Student: The target is a Roadblock/LC7 domain-containing protein from Nitrososphaerota: MEDYKSFLEVLMVSNKNIRFSAICSLDGELLFQKRREDVKELFSLEETKKQLNQTIESWKTRAEIKDKIGNPLYSVTSYEKIKRMTISIDSEHLLFISMDNKNDEVEMLKKIDMKNISALLDIGLTTS

The starting nanobody is: ELQLVESGGGLVQAGGSLTVSCAASGFTVGDYAMGWSRQAPGKERELVAGIFDDTELIAADTVKGRFTISRDNAKNTLYLQMNSLKPEDTAMYYCARMDINRRRFLVRFYWGQGTQVTVSG

Folding the sequences together gives this model.
Amino acid sequence: MEDYKSFLEVLMVSNKNIRFSAICSLDGELLFQKRREDVKELFSLEETKKQLNQTIESWKTRAEIKDKIGNPLYSVTSYEKIKRMTISIDSEHLLFISMDNKNDEVEMLKKIDMKNISALLDIGLTTS
Amino acid sequence: ELQLVESGGGLVQAGGSLTVSCAASGFTVGDYAMGWSRQAPGKERELVAGIFDDTELIAADTVKGRFTISRDNAKNTLYLQMNSLKPEDTAMYYCARMDINRRRFLVRFYWGQGTQVTVSG
Repeated sequence: MEDYKSFLEVLMVSNKNIRFSAICSLDGELLFQKRREDVKELFSLEETKKQLNQTIESWKTRAEIKDKIGNPLYSVTSYEKIKRMTISIDSEHLLFISMDNKNDEVEMLKKIDMKNISALLDIGLTTS
Repeated sequence: ELQLVESGGGLVQAGGSLTVSCAASGFTVGDYAMGWSRQAPGKERELVAGIFDDTELIAADTVKGRFTISRDNAKNTLYLQMNSLKPEDTAMYYCARMDINRRRFLVRFYWGQGTQVTVSG
């Protein structure tokens, strides 16, 4: 649990574009969250909780067909102002990321390549 | 045995500069992600700077442009150069090794004992 909290800390410091990150259980429990201090909130706490819960329920629905096409890995929803990501971090937990939208994801998707999707993430962490 | 020993802390006037150092033993600093964290009284510890390799550096927004992390692999030593110091930079500064597992989205910190930096106003 502390190791997940530490991951969020490194994530937020390494990527200035991220506005908000959170780790939730599939049972709907918010375990950790980090918000960038100098960023104006777009949503109330209640709106944020409602959006997180809706995302978790949608994730469970996607996982119902896992025997045919495998487990869901991640999703990206791009709005004009923000980009939101949901990432499976293990069988019981999701990572949520909200970031400023840096355009051009359509141009990257024209190559139809998973590297383009990874580049859209722009998280900035490397393996060592 | 892994050991991290910080030094170089002290009292400095606002606007001044200070370099803190971290001597590592039991591992090679060039083989790991390394960082500096700080903890002011009554506040949570926060990561202020990190180095993943010589070309990949990160810094918290509160210190960006003022603090520079570096390392000397021959001396097995990590540095933090702090410029334009402010009273709010007053904290205990900890050297850290960051064991990052990106596939599992985990980071484990290993800390030293810290060195005190006090910025007077």

All structures and binding outcomes here are computed predictions, not measurements.

What does the binder edit Asp31Asn do to the strength of the complex?

Tutor: Nothing notable is predicted. Neither side chain at this CDR1 position keeps a contact with the target, which probably explains why removing the charge matters little. The starting design remains our reference, the best so far.

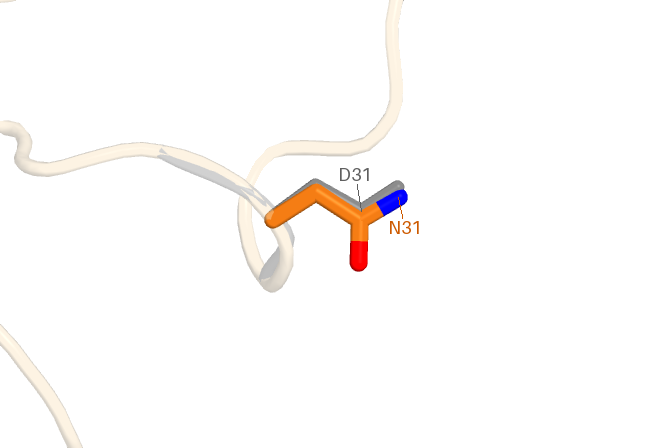
Asp31Asn, with no target residue near enough to draw; close-ups show old side chains in gray, new ones in orange and target residues in blue. Dashes in these pictures mark polar contacts in a single prediction; only those that persist from model to model count as bonds in the text.

Student: Judge the design with Arg102Val and Phe105Met: does binding drop?

Tutor: Yes, predicted binding drops, so the reference stays. In CDR3, Arg102 only grazes target Thr127, while Phe105 sits against the target's hydrophobic Phe7, Ile87, Ile89 and Leu95. Losing that ring may hurt, but the new design has no reliable pose and the edits cannot be separated.

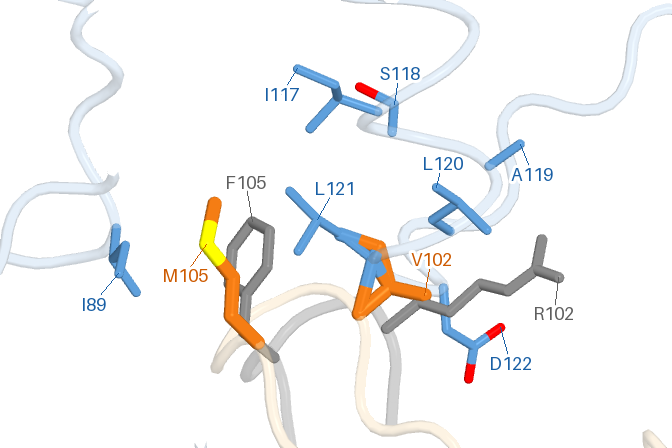
Arg102Val and Phe105Met, with target Ile89 and Ile117 through Asp122.

Student: How does the Phe52Tyr design bind compared with the reference?

Tutor: More weakly, by prediction, so it is set aside. Phe52 in CDR2 rests against target Val10. An added hydroxyl might suit that nonpolar spot poorly, though the new pose is too uncertain to tell.

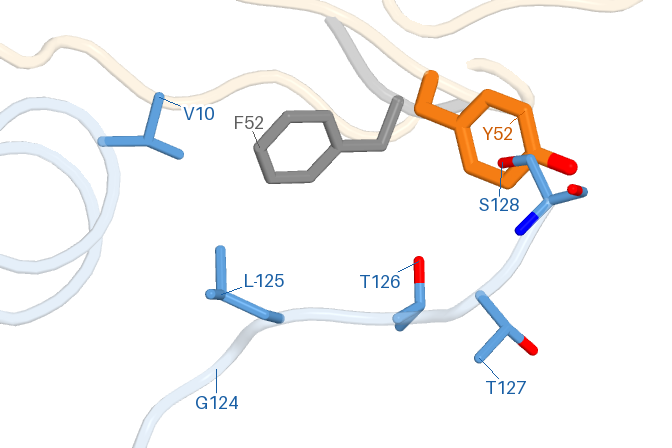
Phe52Tyr laid onto the earlier pose, with target Val10 and Gly124 through Ser128.

Student: Is Leu106Lys better, worse or the same for binding?

Tutor: Better in the predictions, and it becomes the reference. Both side chains at this CDR3 position lie against target Asp3 and Tyr4. Lysine plausibly keeps the packing while bringing positive charge near the aspartate, although no salt bridge appears.

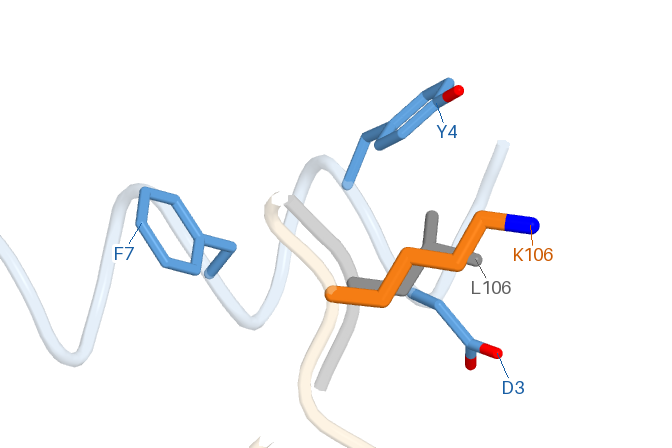
Leu106Lys, with target Asp3, Tyr4 and Phe7.

Student: Does Phe52Arg sacrifice binding strength?

Tutor: No, predicted strength is preserved, and the reference stays. Position 52 trades packing against target Val10 for a hydrogen bond to target Ser128. Binder Leu57 now meets target Gly124 and Leu125, and binder Arg102 meets Thr126, but binder Asp61 loses its salt bridge to Arg36. These changes may cancel out.

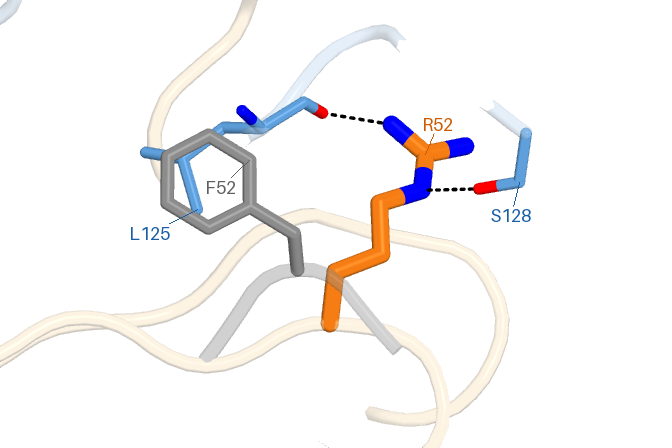
Phe52Arg, with target Leu125 and Ser128.

Student: After Phe105Pro, does the nanobody bind more or less avidly?

Tutor: Far less avidly, the predictions suggest, so Phe105 stays. Proline only brushes target Ile89 and Asp90, apparently unable to cover the hydrophobic patch as the aromatic ring does. The binder shifts, losing the bonds from its Ala59 and Asp61 to target Lys16 and Arg36, respectively.

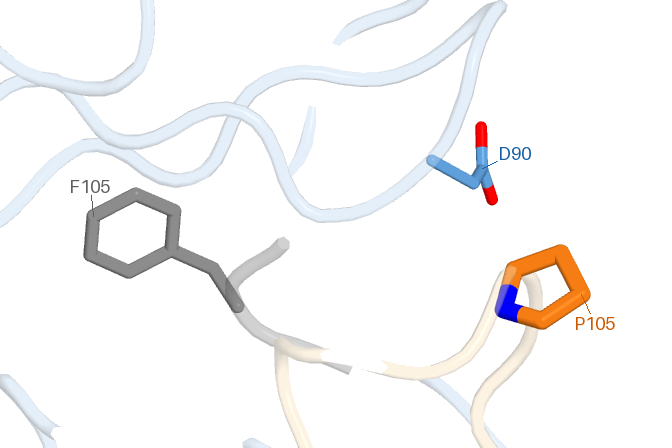
Phe105Pro, with target Asp90.

Student: What do Lys106Val and Phe109Ile together do to the complex?

Tutor: They are predicted to weaken it greatly, and neither is kept. In the reference, Lys106 lies against target Asp3 and Tyr4, and Phe109, also in CDR3, against target Ser6 and Val10. Shorter, branched side chains may fit poorly along this helix, but without a dependable pose or separate edits, the cause stays open.

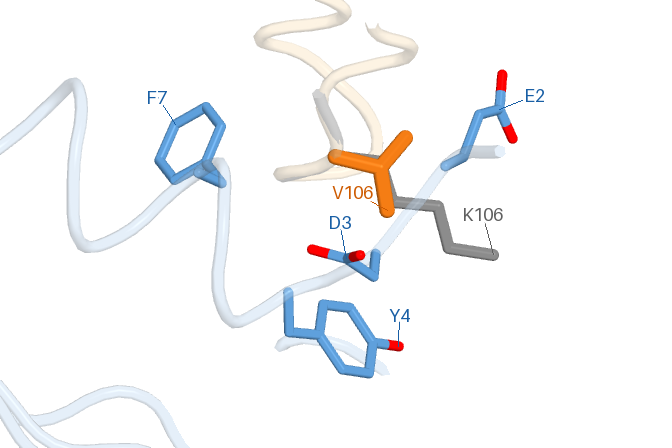
Lys106Val, with target Glu2, Asp3, Tyr4 and Phe7.

Student: Judge Phe52Arg combined with Leu57Ile: does binding drop?

Tutor: No, predicted binding climbs sharply, and this becomes the reference, with Lys106 retained. Position 52 leaves target Val10 for Leu125. Binder Glu56 now packs against target Gly124 and Leu125 and hydrogen-bonds to the latter's backbone.

Since Phe52Arg alone makes little difference, Leu57Ile matters, at least alongside arginine. Yet isoleucine has no steady target contact, nor does the leucine in the previous reference. It may act by shaping CDR2.

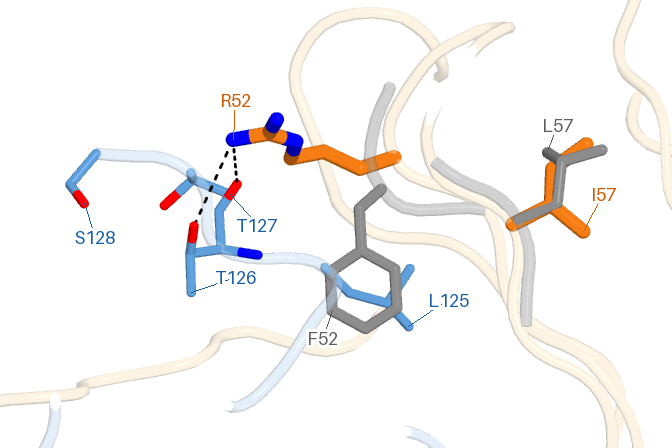
Phe52Arg and Leu57Ile, with target Leu125 through Ser128.

Student: Describe how the design with Arg102Ala and Phe105His binds.

Tutor: It is expected to bind far more weakly than the reference, which stays. There, Arg102 now lies against target Asn116, Ile123 and Thr126, with a backbone hydrogen bond to Ser118, and Phe105 also reaches target Tyr4, Ile117 and Ser118. Alanine holds no steady contact, and the smaller, more polar histidine keeps only target Ile89. Either loss could contribute.

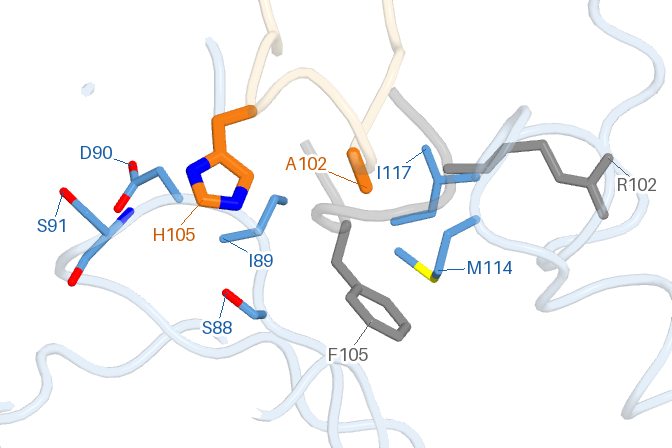
Arg102Ala and Phe105His, with target Ser88 through Ser91, Met114 and Ile117.

Student: Is Arg52Leu better, worse or the same?

Tutor: Far worse for predicted binding, so Arg52 stays. Leucine gives up target Leu125 and merely skims Ser14, while binder Glu56 loses its hold on target Gly124 and Leu125. Arginine's long side chain may help organize that whole patch.

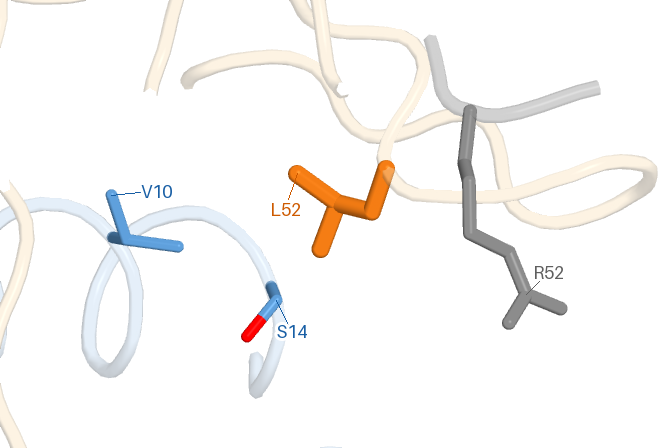
Arg52Leu, with target Val10 and Ser14.

Student: Do Arg102Asp and Val107Ile sacrifice binding strength?

Tutor: Yes, much predicted strength is lost, and neither is kept. Aspartate retains none of arginine's contacts. Ile107 in CDR3 preserves valine's backbone hydrogen bond with target Asp3 and its packing against Ser6, Phe7 and Val10, and adds a backbone hydrogen bond to Ser6. That casts suspicion on position 102, though this pair alone cannot settle it.

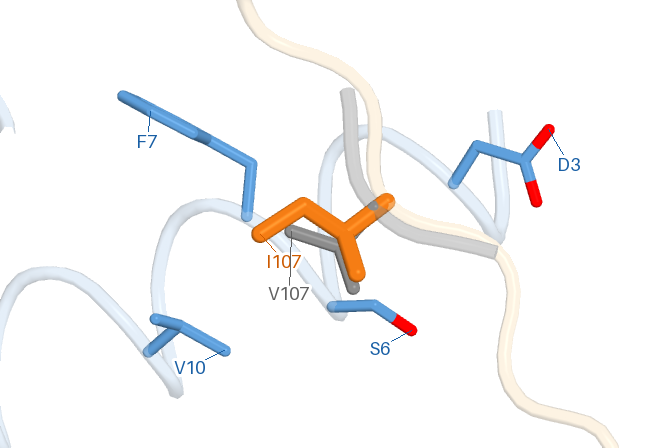
Val107Ile, with target Asp3, Ser6, Phe7 and Val10.

Student: After Glu56Asn, is binding more or less avid?

Tutor: Apparently neither; computed binding looks unchanged, and Glu56 stays. Asparagine lets go of target Gly124 but still packs against Leu125, hydrogen-bonding to its backbone and that of Thr126. Hydrogen bonding seems to matter more here than negative charge.

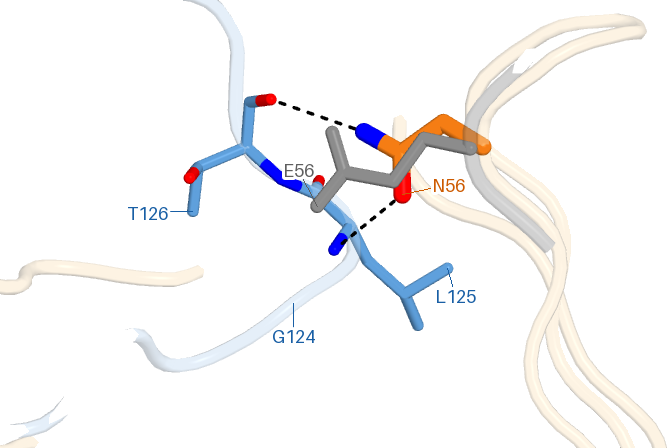
Glu56Asn, with target Gly124, Leu125 and Thr126.

Student: What does Arg102Leu do to the strength of the complex?

Tutor: It weakens the modelled complex and is dropped. Leucine keeps the backbone hydrogen bond to target Ser118 and packs against Ser118 and Ile123, but misses Asn116 and Thr126. Binder Glu56 also loses its hydrogen bond to target Leu125. A hydrophobic side chain seems to replace only part of what arginine offers.

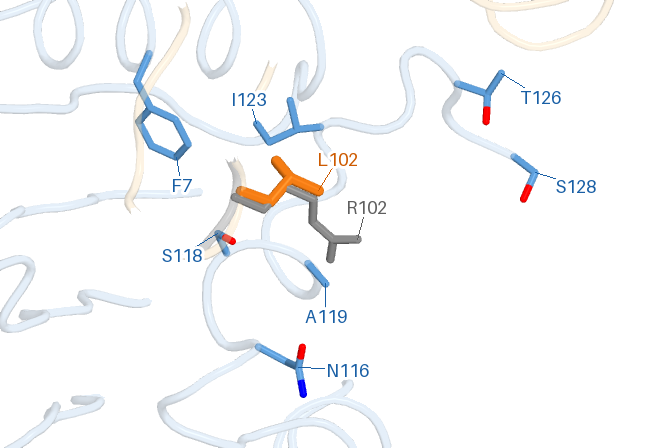
Arg102Leu, with target residues including Asn116, Ser118, Ile123 and Thr126.

Student: Judge Arg102Asp by itself: does binding drop?

Tutor: Yes, predicted binding drops steeply, so Arg102 stays. The short, acidic side chain finds no lasting contact, and binder Arg52 and Glu56 lose interactions with target Leu125, suggesting that these contacts support one another. This edit alone is enough to produce a large loss like the one seen alongside Val107Ile.

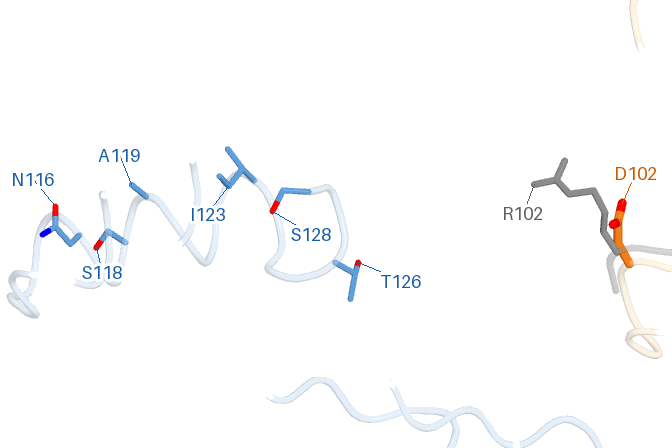
Arg102Asp, with target residues including Asn116, Ser118, Ile123 and Thr126.

Student: How does the Lys106Pro design compare with the reference?

Tutor: It is predicted to bind far more weakly and is not kept. Proline retains target Tyr4 but loses Asp3. The binder shifts, bringing its Phe109 onto target Asp3 and Phe7 while its Arg52 leaves Leu125. Proline removes the charge and restricts the backbone, which may distort CDR3.

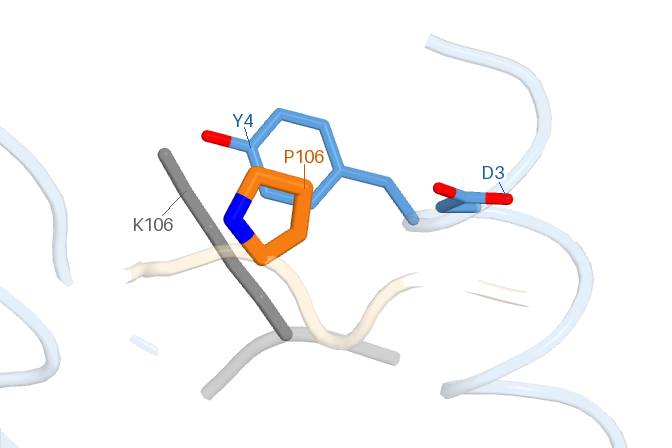
Lys106Pro, with target Asp3 and Tyr4.

Student: Is Lys106Tyr with Phe109Lys better, worse or the same?

Tutor: Far worse, by prediction, so the reference holds. The pair removes a positive charge beside target Asp3 and replaces the ring on target Ser6 and Val10 with a charged chain. Either could be costly, but no trustworthy pose shows which.

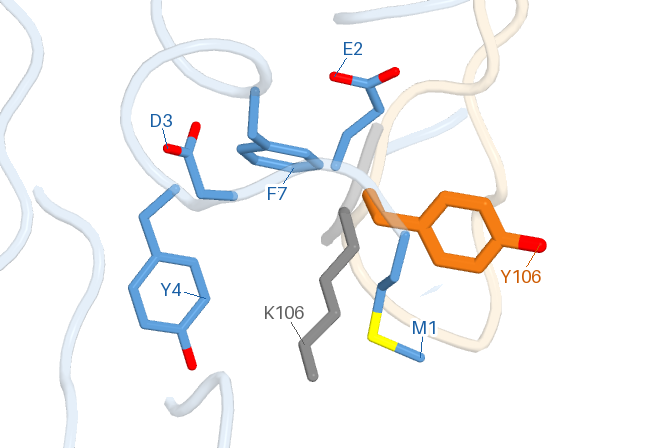
Lys106Tyr, with target Met1 through Tyr4 and Phe7.

Student: Does combining Arg52Leu with Arg102His sacrifice strength?

Tutor: Yes, predicted strength falls, and neither is kept. In a shifted pose, binder Leu52 and Glu56 are both off target Leu125. His102 packs against target Lys115 and Asn116 and hydrogen-bonds to the latter, but lacks arginine's other contacts. The loss is milder than with Arg52Leu alone, so histidine may partly compensate in this setting.

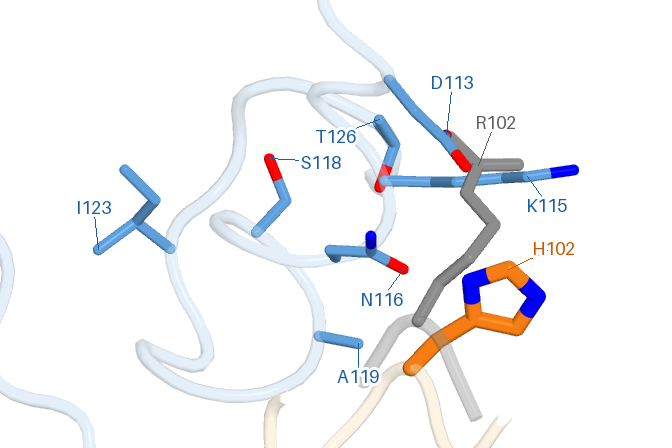
Arg102His, with target residues including Lys115, Asn116, Ser118 and Ile123.

Student: After Phe105Tyr, does the nanobody bind more or less avidly?

Tutor: Neither, it seems; predicted binding holds steady, and Phe105 stays. Tyrosine keeps target Tyr4, Phe7, Ile87, Ile89, Leu95 and Ser118, exchanging Ile117 for Leu121. The shared aromatic ring probably does the work, with room for the hydroxyl.

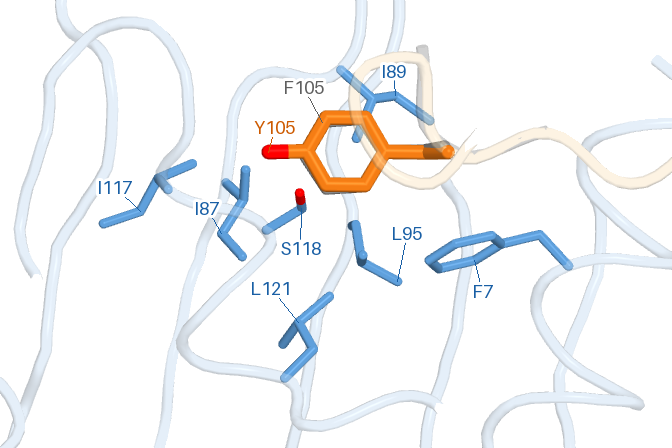
Phe105Tyr, with target Phe7, Ile87, Ile89, Leu95, Ile117, Ser118 and Leu121.

Student: Which design is best overall?

Tutor: The one carrying Phe52Arg, Leu57Ile and Leu106Lys. It is predicted to bind far better than the start, with a confidently modelled interface.

Its sequence is: ELQLVESGGGLVQAGGSLTVSCAASGFTVGDYAMGWSRQAPGKERELVAGIRDDTEIIAADTVKGRFTISRDNAKNTLYLQMNSLKPEDTAMYYCARMDINRRRFKVRFYWGQGTQVTVSG

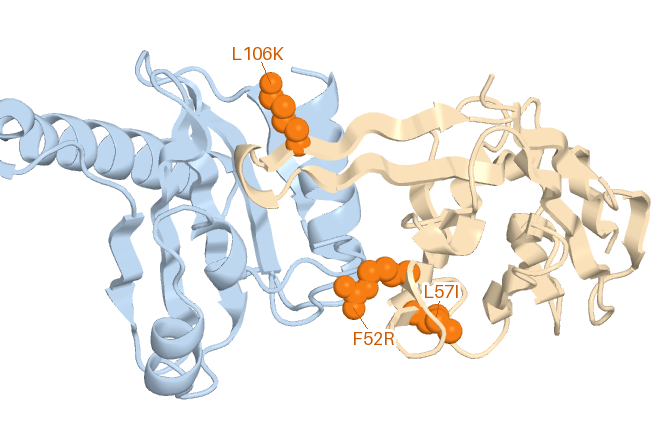
The final complex, with the target pale blue, the binder pale orange and side chains that differ from the start as orange spheres.

Student: What does this target want from a binder?

Tutor: In CDR3, the predictions favor phenylalanine or tyrosine at 105, covering the hydrophobic patch around target Phe7, Ile87, Ile89 and Leu95. They favor lysine at 106 beside target Asp3, with binder Val107 and Phe109 providing nonpolar packing along the same helix.

Near the target's C-terminus, they favor long arginines at binder positions 52 and 102, isoleucine at 57 alongside Arg52, and a hydrogen-bonding glutamate or asparagine at 56. Binder Leu47 and Ile58 add hydrophobic packing, and Glu44 and Asp61 add salt bridges, though no edit tests them.

The predictions argue against proline at binder positions 105 or 106, leucine or tyrosine at 52, and leucine or especially aspartate at 102. Replacing Lys106 and Phe109 together is also disfavored in both combinations tried.